The target was a HicB-like antitoxin domain-containing protein from Gammaproteobacteria.

Target sequence: MFYPILIQQEGDSAYGVIVPDLPGCHSAGDTFNEAVENAAEAIDFHMETMAEEGIEIPAASDLGELTGNPNYANGVWVMVQVDVVRYLGTAQRINISLPNRLITQIDRFVDTHKAYKDRSKFLADAAMKILHHV

Starting minibinder sequence: MKEKYIFSLSGKNIKPYLRVYDSAEELLENSKKYLRELGLEDAIPELEKALKEILEGKARYAEIEVEDEDGNDVILLLQVVNRNQ

Structure prediction before any mutation:
């Protein structure tokens, strides 16, 4: 998932970073490069903290909608790519019961779709889609 | 105008990695080194192709999807942005 960040500098000051989707996530740097690299670390830390507290990680905003907002008129947009599955914790084995024919349909699907390597990937992706109200 | 070249890499089992470079040559050299350290050298030809397309003005970013040795998805992102100074 791609999170837009806005890099801003007032005059010759340090670079500030706005992360619109994570309002409590703040970052800065003495150079443009430091500001962006620090922002990537700050986002990772912020998302780990949210996950530990049981707070749902927000979906990323569309960059086109953000660029239309006058509060974000100045600066350079950078995309930070995050695999949000990283923050769901370590895998645990669970016992579940599903209709046998549904299991067969899932297995056929994952065997024919390279994006889905196994049952667990299929189920995790389906759960994420439902939890985010797609 | 000065361009910045951004390489990032993320995956389920990989800490998010992002580096900003002042040139495409610097990006390519450092990113190839990092990919080899991760055992992802099979991604290097796609990285080189994507960077060439960016330098030719065909794109401002490129997403590259590869698999690690365990079959987990690893996503690389190339970006070029203008730092206006």

All structures and outcomes here were computed, and none was measured in the lab.

## Step 1: Q79F and V81L

Both mutations lay in the binder's fourth strand, where Q79 rested against target M79 and hydrogen-bonded to its backbone, and V81 contacted target F32, V76 and V78. The model expected binding to fall sharply from the starting level. It could not place the variant reliably. Phenylalanine cannot make glutamine's side-chain hydrogen bond, a plausible cause, though leucine may also have crowded its neighbours.

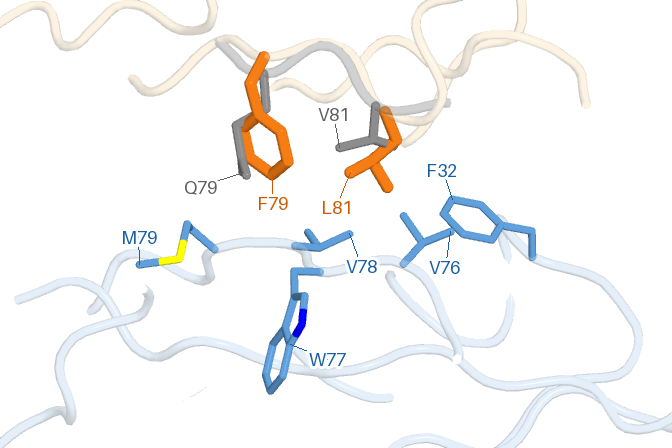
Q79F and V81L laid onto the earlier pose, with old side chains gray, new ones orange, and target residues including F32, V78 and M79 blue. The close-ups each come from a single predicted structure, whose polar contacts are dashed; the text follows the consensus of the predictions, so the two can differ.

## Step 2: Q79E and R83E

Binder Q79 changed along with R83, a loop residue that hydrogen-bonded to target Y15 and leaned on F32. Predicted affinity was maintained, and the starting design stayed. Both glutamates kept the old contacts, suggesting that reach and hydrogen bonding mattered more here than charge.

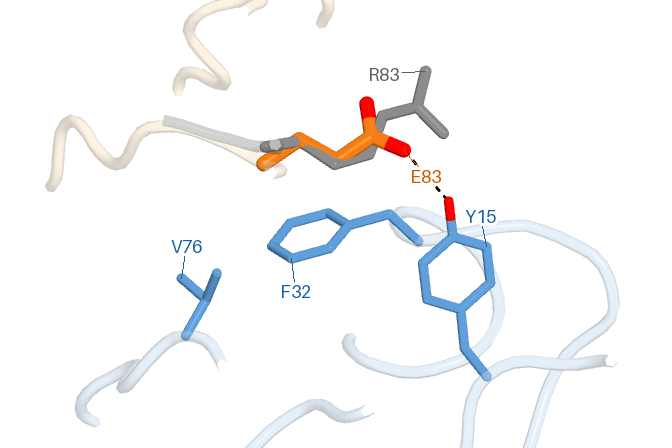
R83E beside target Y15, F32 and V76.

## Step 3: S8Y, P16R, Q79L and V81M

Besides Q79 and V81, this step replaced first-strand S8, which grazed target Q81, and loop residue P16, which lay against target D44 and R86. The variant was expected to bind far less avidly than the start. No dependable pose emerged. Leucine at binder position 79 would forfeit the hydrogen bond, but any of the four mutations could have contributed.

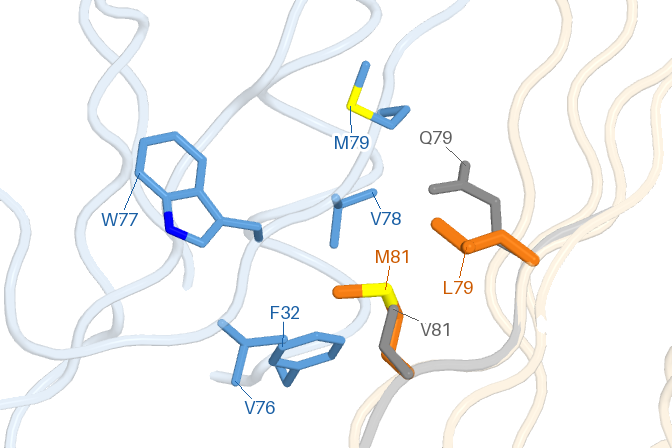
Q79L and V81M on the earlier pose, near target F32, V78 and M79.

## Step 4: S10K and N72W

Binder S10, in the first strand, hydrogen-bonded to target Q81, and N72, in the fourth, to target K117. Set against the start, the variant was predicted to be a much weaker binder. Its placement was uncertain. Exchanging small polar residues for large ones may have cost these bonds or caused crowding.

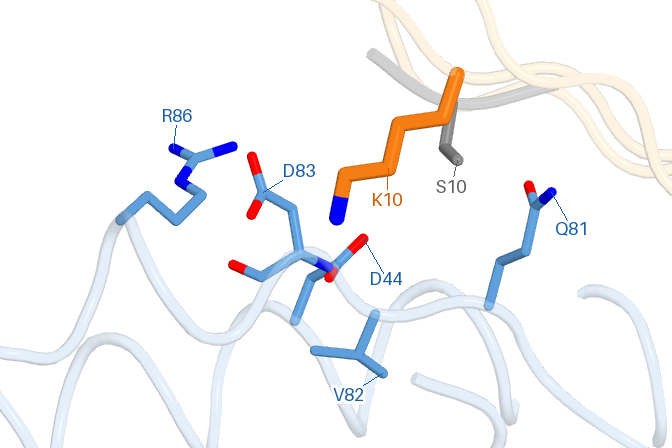
S10K near target Q81, D83 and R86.

## Step 5: V20H and Q85D

Second-strand V20 sat against target helix residues F32, N33 and V36, with backbone hydrogen bonds to N33 and E37. The binder's terminal Q85 had no lasting partner. The prediction was far worse than for the start, with no trustworthy pose. V20H seemed the likelier culprit, since it put a larger, polar ring against the helix.

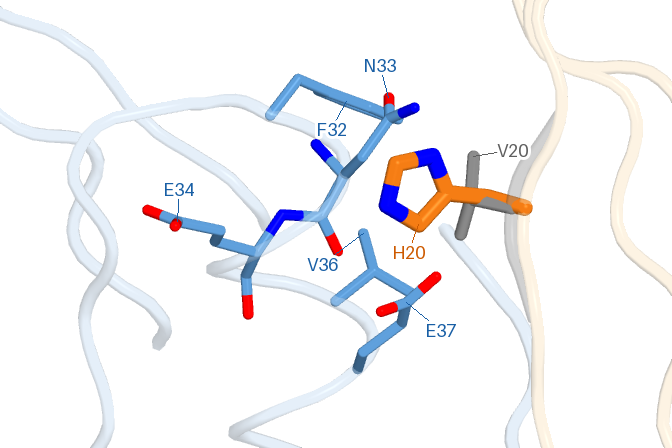
V20H on the earlier pose, beside target F32, N33, V36 and E37.

## Step 6: R19K and I75Y

Second-strand R19 only brushed target E37, while fourth-strand I75 rested on target Q81. With both mutations in place, modelled binding was stronger than for the start, and both were carried forward.

Binder K19 remained marginal, whereas Y75 now lay against target D83. Binder S10 lost its hydrogen bond to target Q81, and V20 its contact with target F32. Tyrosine may have suited this polar patch better than isoleucine, although its effect was not isolated.

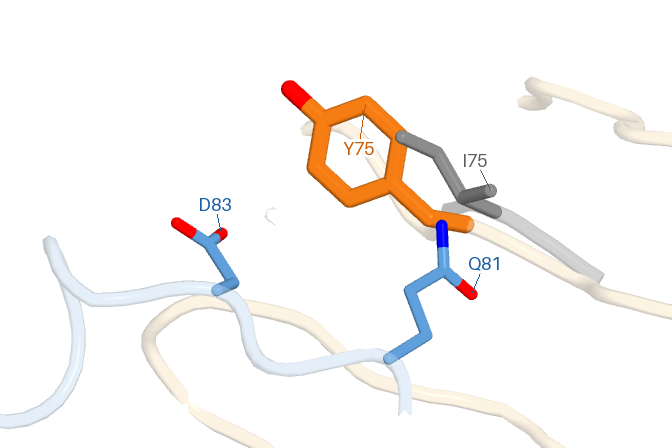
I75Y beside target Q81 and D83.

## Step 7: L18K and E63Q

Second-strand L18 nestled against target helix residues V36, E37 and A40, and third-strand E63 touched target F2. The model expected binding to drop steeply from the best design so far, and found no convincing pose. Burying lysine's charge against valine and alanine was probably more disruptive than the conservative E63Q.

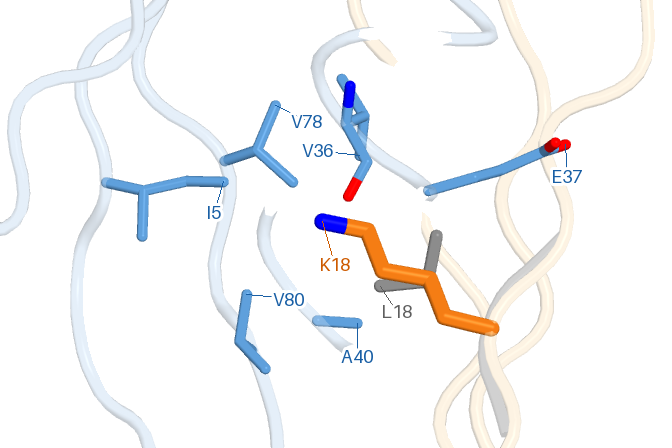
L18K on the earlier pose, among target V36, E37, A40 and V80.

## Step 8: G71E, Q79A, V81I and N82R

All four lay in the binder's fourth strand. G71 and N82 lightly touched target K117 and V76 respectively, while Q79 and V81 still met target M79 and the patch around V78. Computed affinity decreased greatly relative to the best design so far. The new contacts could not be read reliably, but alanine would again remove the hydrogen bond to target M79.

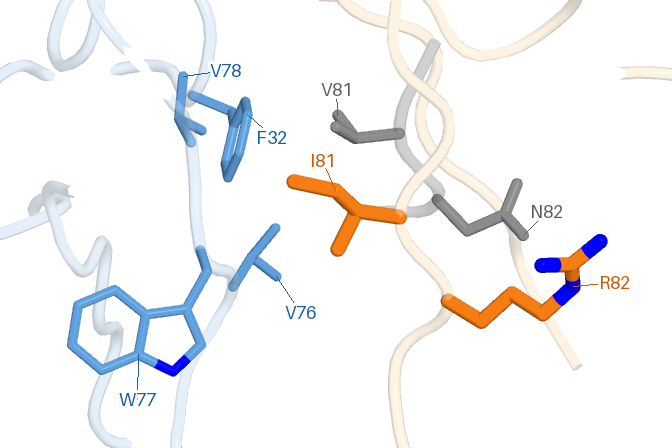
V81I and N82R near target F32, V76 and V78.

## Step 9: D22T and R83Q

In the binder's loops, D22 skimmed target N33, and R83 engaged target Y15 and F32. The variant was expected to bind about as avidly as the best design so far and was not kept. Binder T22 had no steady partner, while Q83 preserved arginine's contacts, again suggesting that the positive charge was dispensable. Contacts gained with target Q81 may have offset losses at N33, E37 and R86.

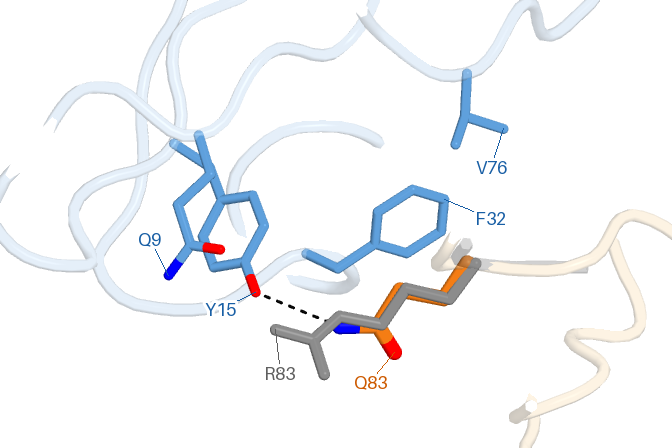
R83Q beside target Y15 and F32.

## Step 10: N72P and L77I

In the binder's fourth strand, N72 now only grazed target K117, and L77 lay against target F2 and Q81. This variant was predicted to be a far weaker binder than the best design so far.

Binder I77 kept the same partners, and P72 brushed target K114 and A115. Despite gains elsewhere, binder E63 lost target F2 and binder Y75 lost target D83. The contacts did not readily explain so large a drop. Proline, lacking a backbone NH, may have distorted the strand.

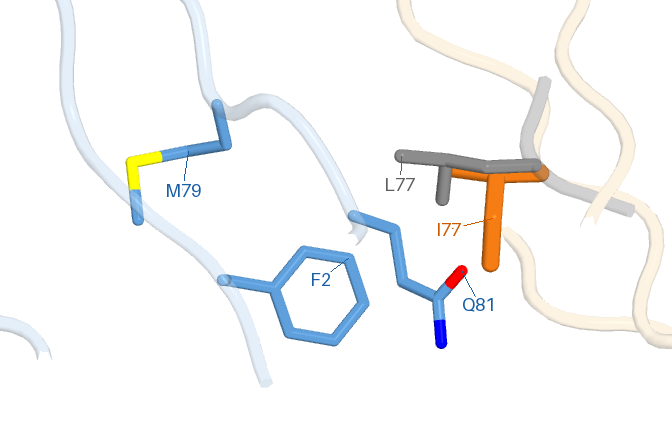
L77I beside target F2, M79 and Q81.

## Step 11: L76I and Q79D

Fourth-strand L76 scarcely reached target Q81, while binder Q79 held the backbone of target M79. The pair was computed to be far worse than the best design so far, and its pose was unresolved. Aspartate is one methylene shorter than the tolerated glutamate, so it may have fallen short of that backbone.

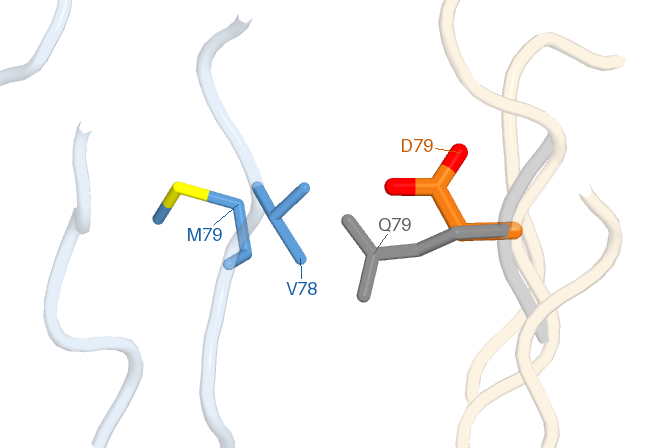
Q79D on the earlier pose, beside target V78 and M79.

## Step 12: Y75A and Q79Y

Binder Y75 rested on target D83, and binder Q79 on target M79. With these mutations, predicted binding was much weaker than for the best design so far. The model could not settle on a pose. Alanine would give up the ring's contact, while tyrosine probably could not reproduce glutamine's hydrogen-bond geometry.

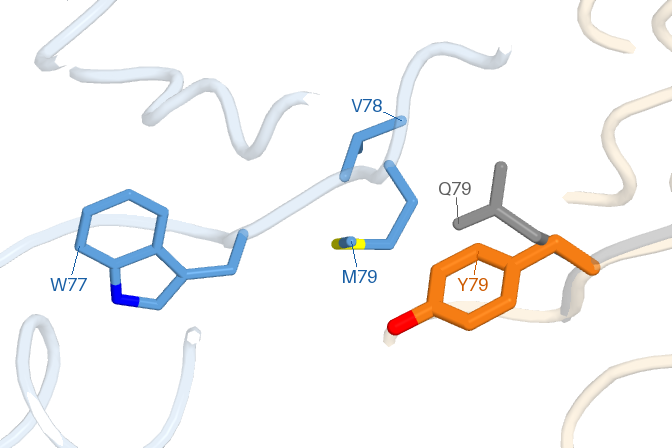
Q79Y on the earlier pose, near target W77, V78 and M79.

## Step 13: K4V, G11A, E63Y and Y75H

First-strand K4 touched target F32 and hydrogen-bonded to N33, and loop residue G11 skirted target D83 and R86. Binder E63 and Y75 met target F2 and D83 respectively. The model expected binding to rise, and this became the best design so far.

Binder H75 contacted both target Q81 and D83, hydrogen-bonding to the latter. Binder V4 kept target F32 without the bond to N33, and binder A11 and Y63 kept their predecessors' partners. Binder S8 and S10 gained hydrogen bonds to the backbone of target Q81, while some helix contacts lapsed. A compact ring able to donate a hydrogen bond plausibly suited the aspartate, but the gain belonged to the four mutations together.

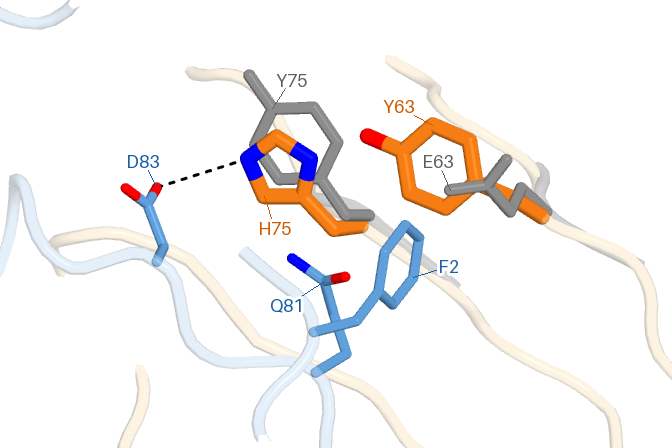
Y75H and E63Y with target F2, Q81 and D83.

## Step 14: S8G, K15G, L77M and N84A

Binder S8 bonded to the backbone of target Q81, and loop residue K15 lay along target D44 and R86. Binder L77 touched target F2 and M79, and binder N84 grazed target V76. Predicted affinity stayed level with the best design so far, which was retained.

Binder G8, G15 and A84 made little or no contact, while the new methionine spread across target F2, M79, V80 and Q81. Its flexible chain may have compensated for the losses, or those contacts may have mattered little.

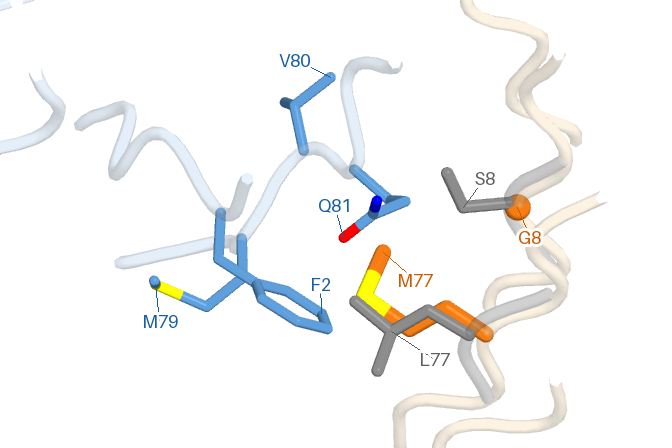
L77M and S8G near target F2, M79, V80 and Q81.

## Step 15: P16L and Y63E

Binder P16 sat against target D44, and binder Y63, here returned to glutamate, against target F2. The variant was expected to bind more avidly than the best design so far, and replaced it.

Binder L16 reached target A40, and E63 still touched target F2. Binder K15 regained a salt bridge with target E41, and binder L18 and V81 regained target E37 and V78 respectively, though S8 and S10 lost contacts. Leucine may have offered the helix a better hydrophobic surface, but the reversion could also have helped.

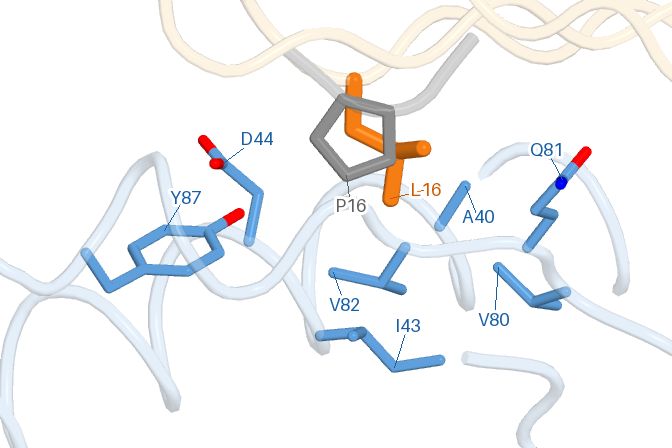
P16L among target A40, I43, D44 and V82.

## Step 16: A11G, L18I, L76I and Q79E

Binder A11 and L76 were peripheral, near target D83 and Q81 respectively. Binder L18 contacted target V36, E37, A40 and V80, and binder Q79 still held target M79. The variant was modelled as equivalent to the best design so far and was not adopted.

All four positions kept their partners, including the hydrogen bond from binder E79. Isoleucine apparently supplied the hydrophobic surface needed at position 18. Tolerance of L76I here also pointed to Q79D as the problem in step 11.

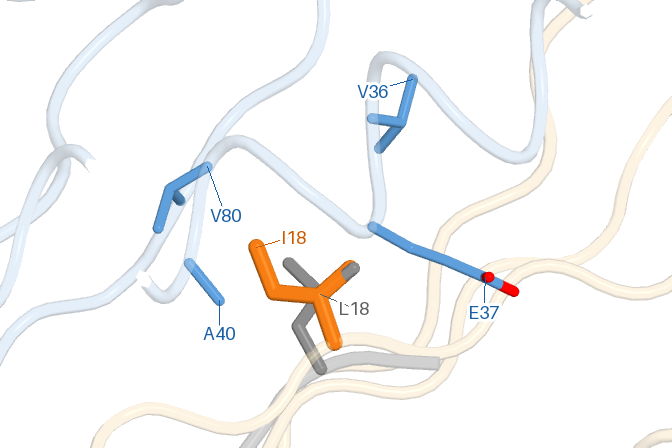
L18I against target V36, E37, A40 and V80.

## Step 17: L16I and G71A

Binder L16 touched target A40, and binder G71 made a backbone hydrogen bond to target K117. The prediction roughly matched the best design so far, which stayed. Binder I16 shifted to target D44 and V82, while A71 traded the hydrogen bond for packing against target K117. These looked like exchanges of similar worth.

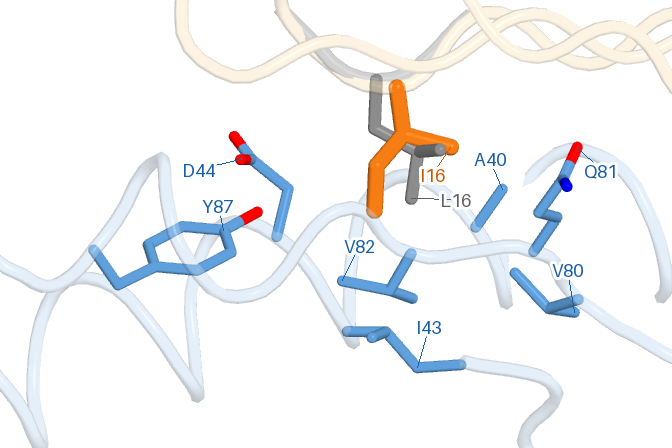
L16I among target A40, D44 and V82.

## Step 18: I14W and Q79Y

Binder loop residue I14 made glancing contact with target R86, and binder Q79 bonded to target M79. With both replaced, expected binding was far weaker than for the best design so far. No reliable pose remained. Tryptophan's bulk may have contributed, but a second large loss involving Q79Y made the tyrosine the stronger suspect.

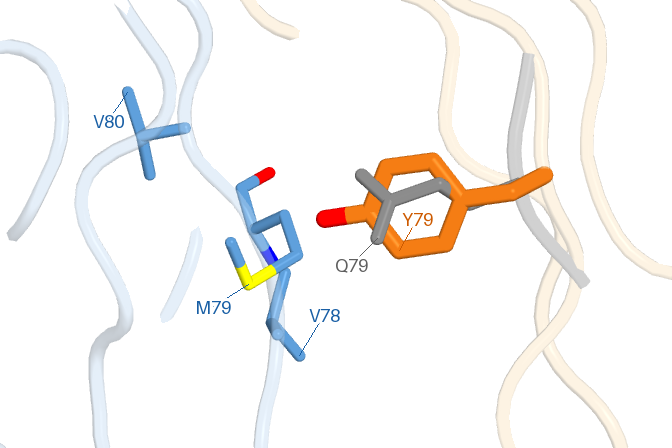
Q79Y on the earlier pose, beside target V78, M79 and V80.

## Step 19: D22E and V81A

Binder D22 now hydrogen-bonded to target N33, and binder V81 touched target V78. The model expected binding to hold, and the best design so far was unchanged. Binder E22 kept the bond, A81 only brushed target V76, and K15 gained a salt bridge with target D44. Valine's packing thus seemed dispensable.

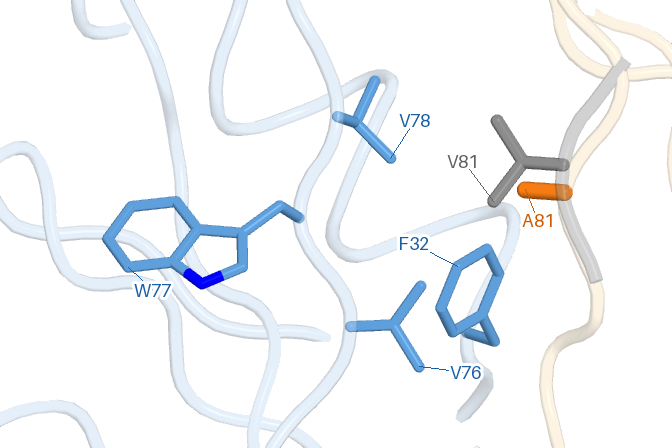
V81A near target F32, V76 and V78.

## What the target wants

The best design overall came from step 15. It carried K4V, G11A, P16L, R19K and I75H, and was predicted to bind far better than the start, with a confidently modelled interface.

Final sequence: MKEVYIFSLSAKNIKLYLKVYDSAEELLENSKKYLRELGLEDAIPELEKALKEILEGKARYAEIEVEDEDGNDVHLLLQVVNRNQ

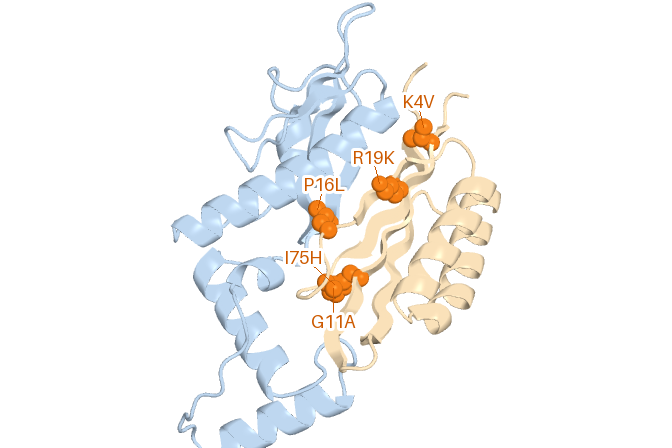
The final complex, with the target pale blue, the binder pale orange, and side chains that differ from the start as orange spheres.

The predictions favored glutamine or glutamate at binder position 79, apparently for the length and polarity to bond to the backbone of target M79. Every shorter, aliphatic or aromatic replacement came with a large predicted loss, though always alongside other mutations.

They also favored aliphatic residues at binder positions 16, 18 and 20, facing the target helix around V36 and A40. Binder V4, I6 and L77 added hydrophobic contacts with target F32, V78 and F2 respectively. At binder position 75, a polar ring facing target D83 featured in two improvements, with histidine retained. Binder positions 22, 63 and 83 accepted varied side chains, and 81 tolerated alanine.

Less certainly, since these mutations were never tested alone, the predictions argued against a charge at binder position 18, a bulky polar residue at 20, lysine at 10, and proline or tryptophan at 72.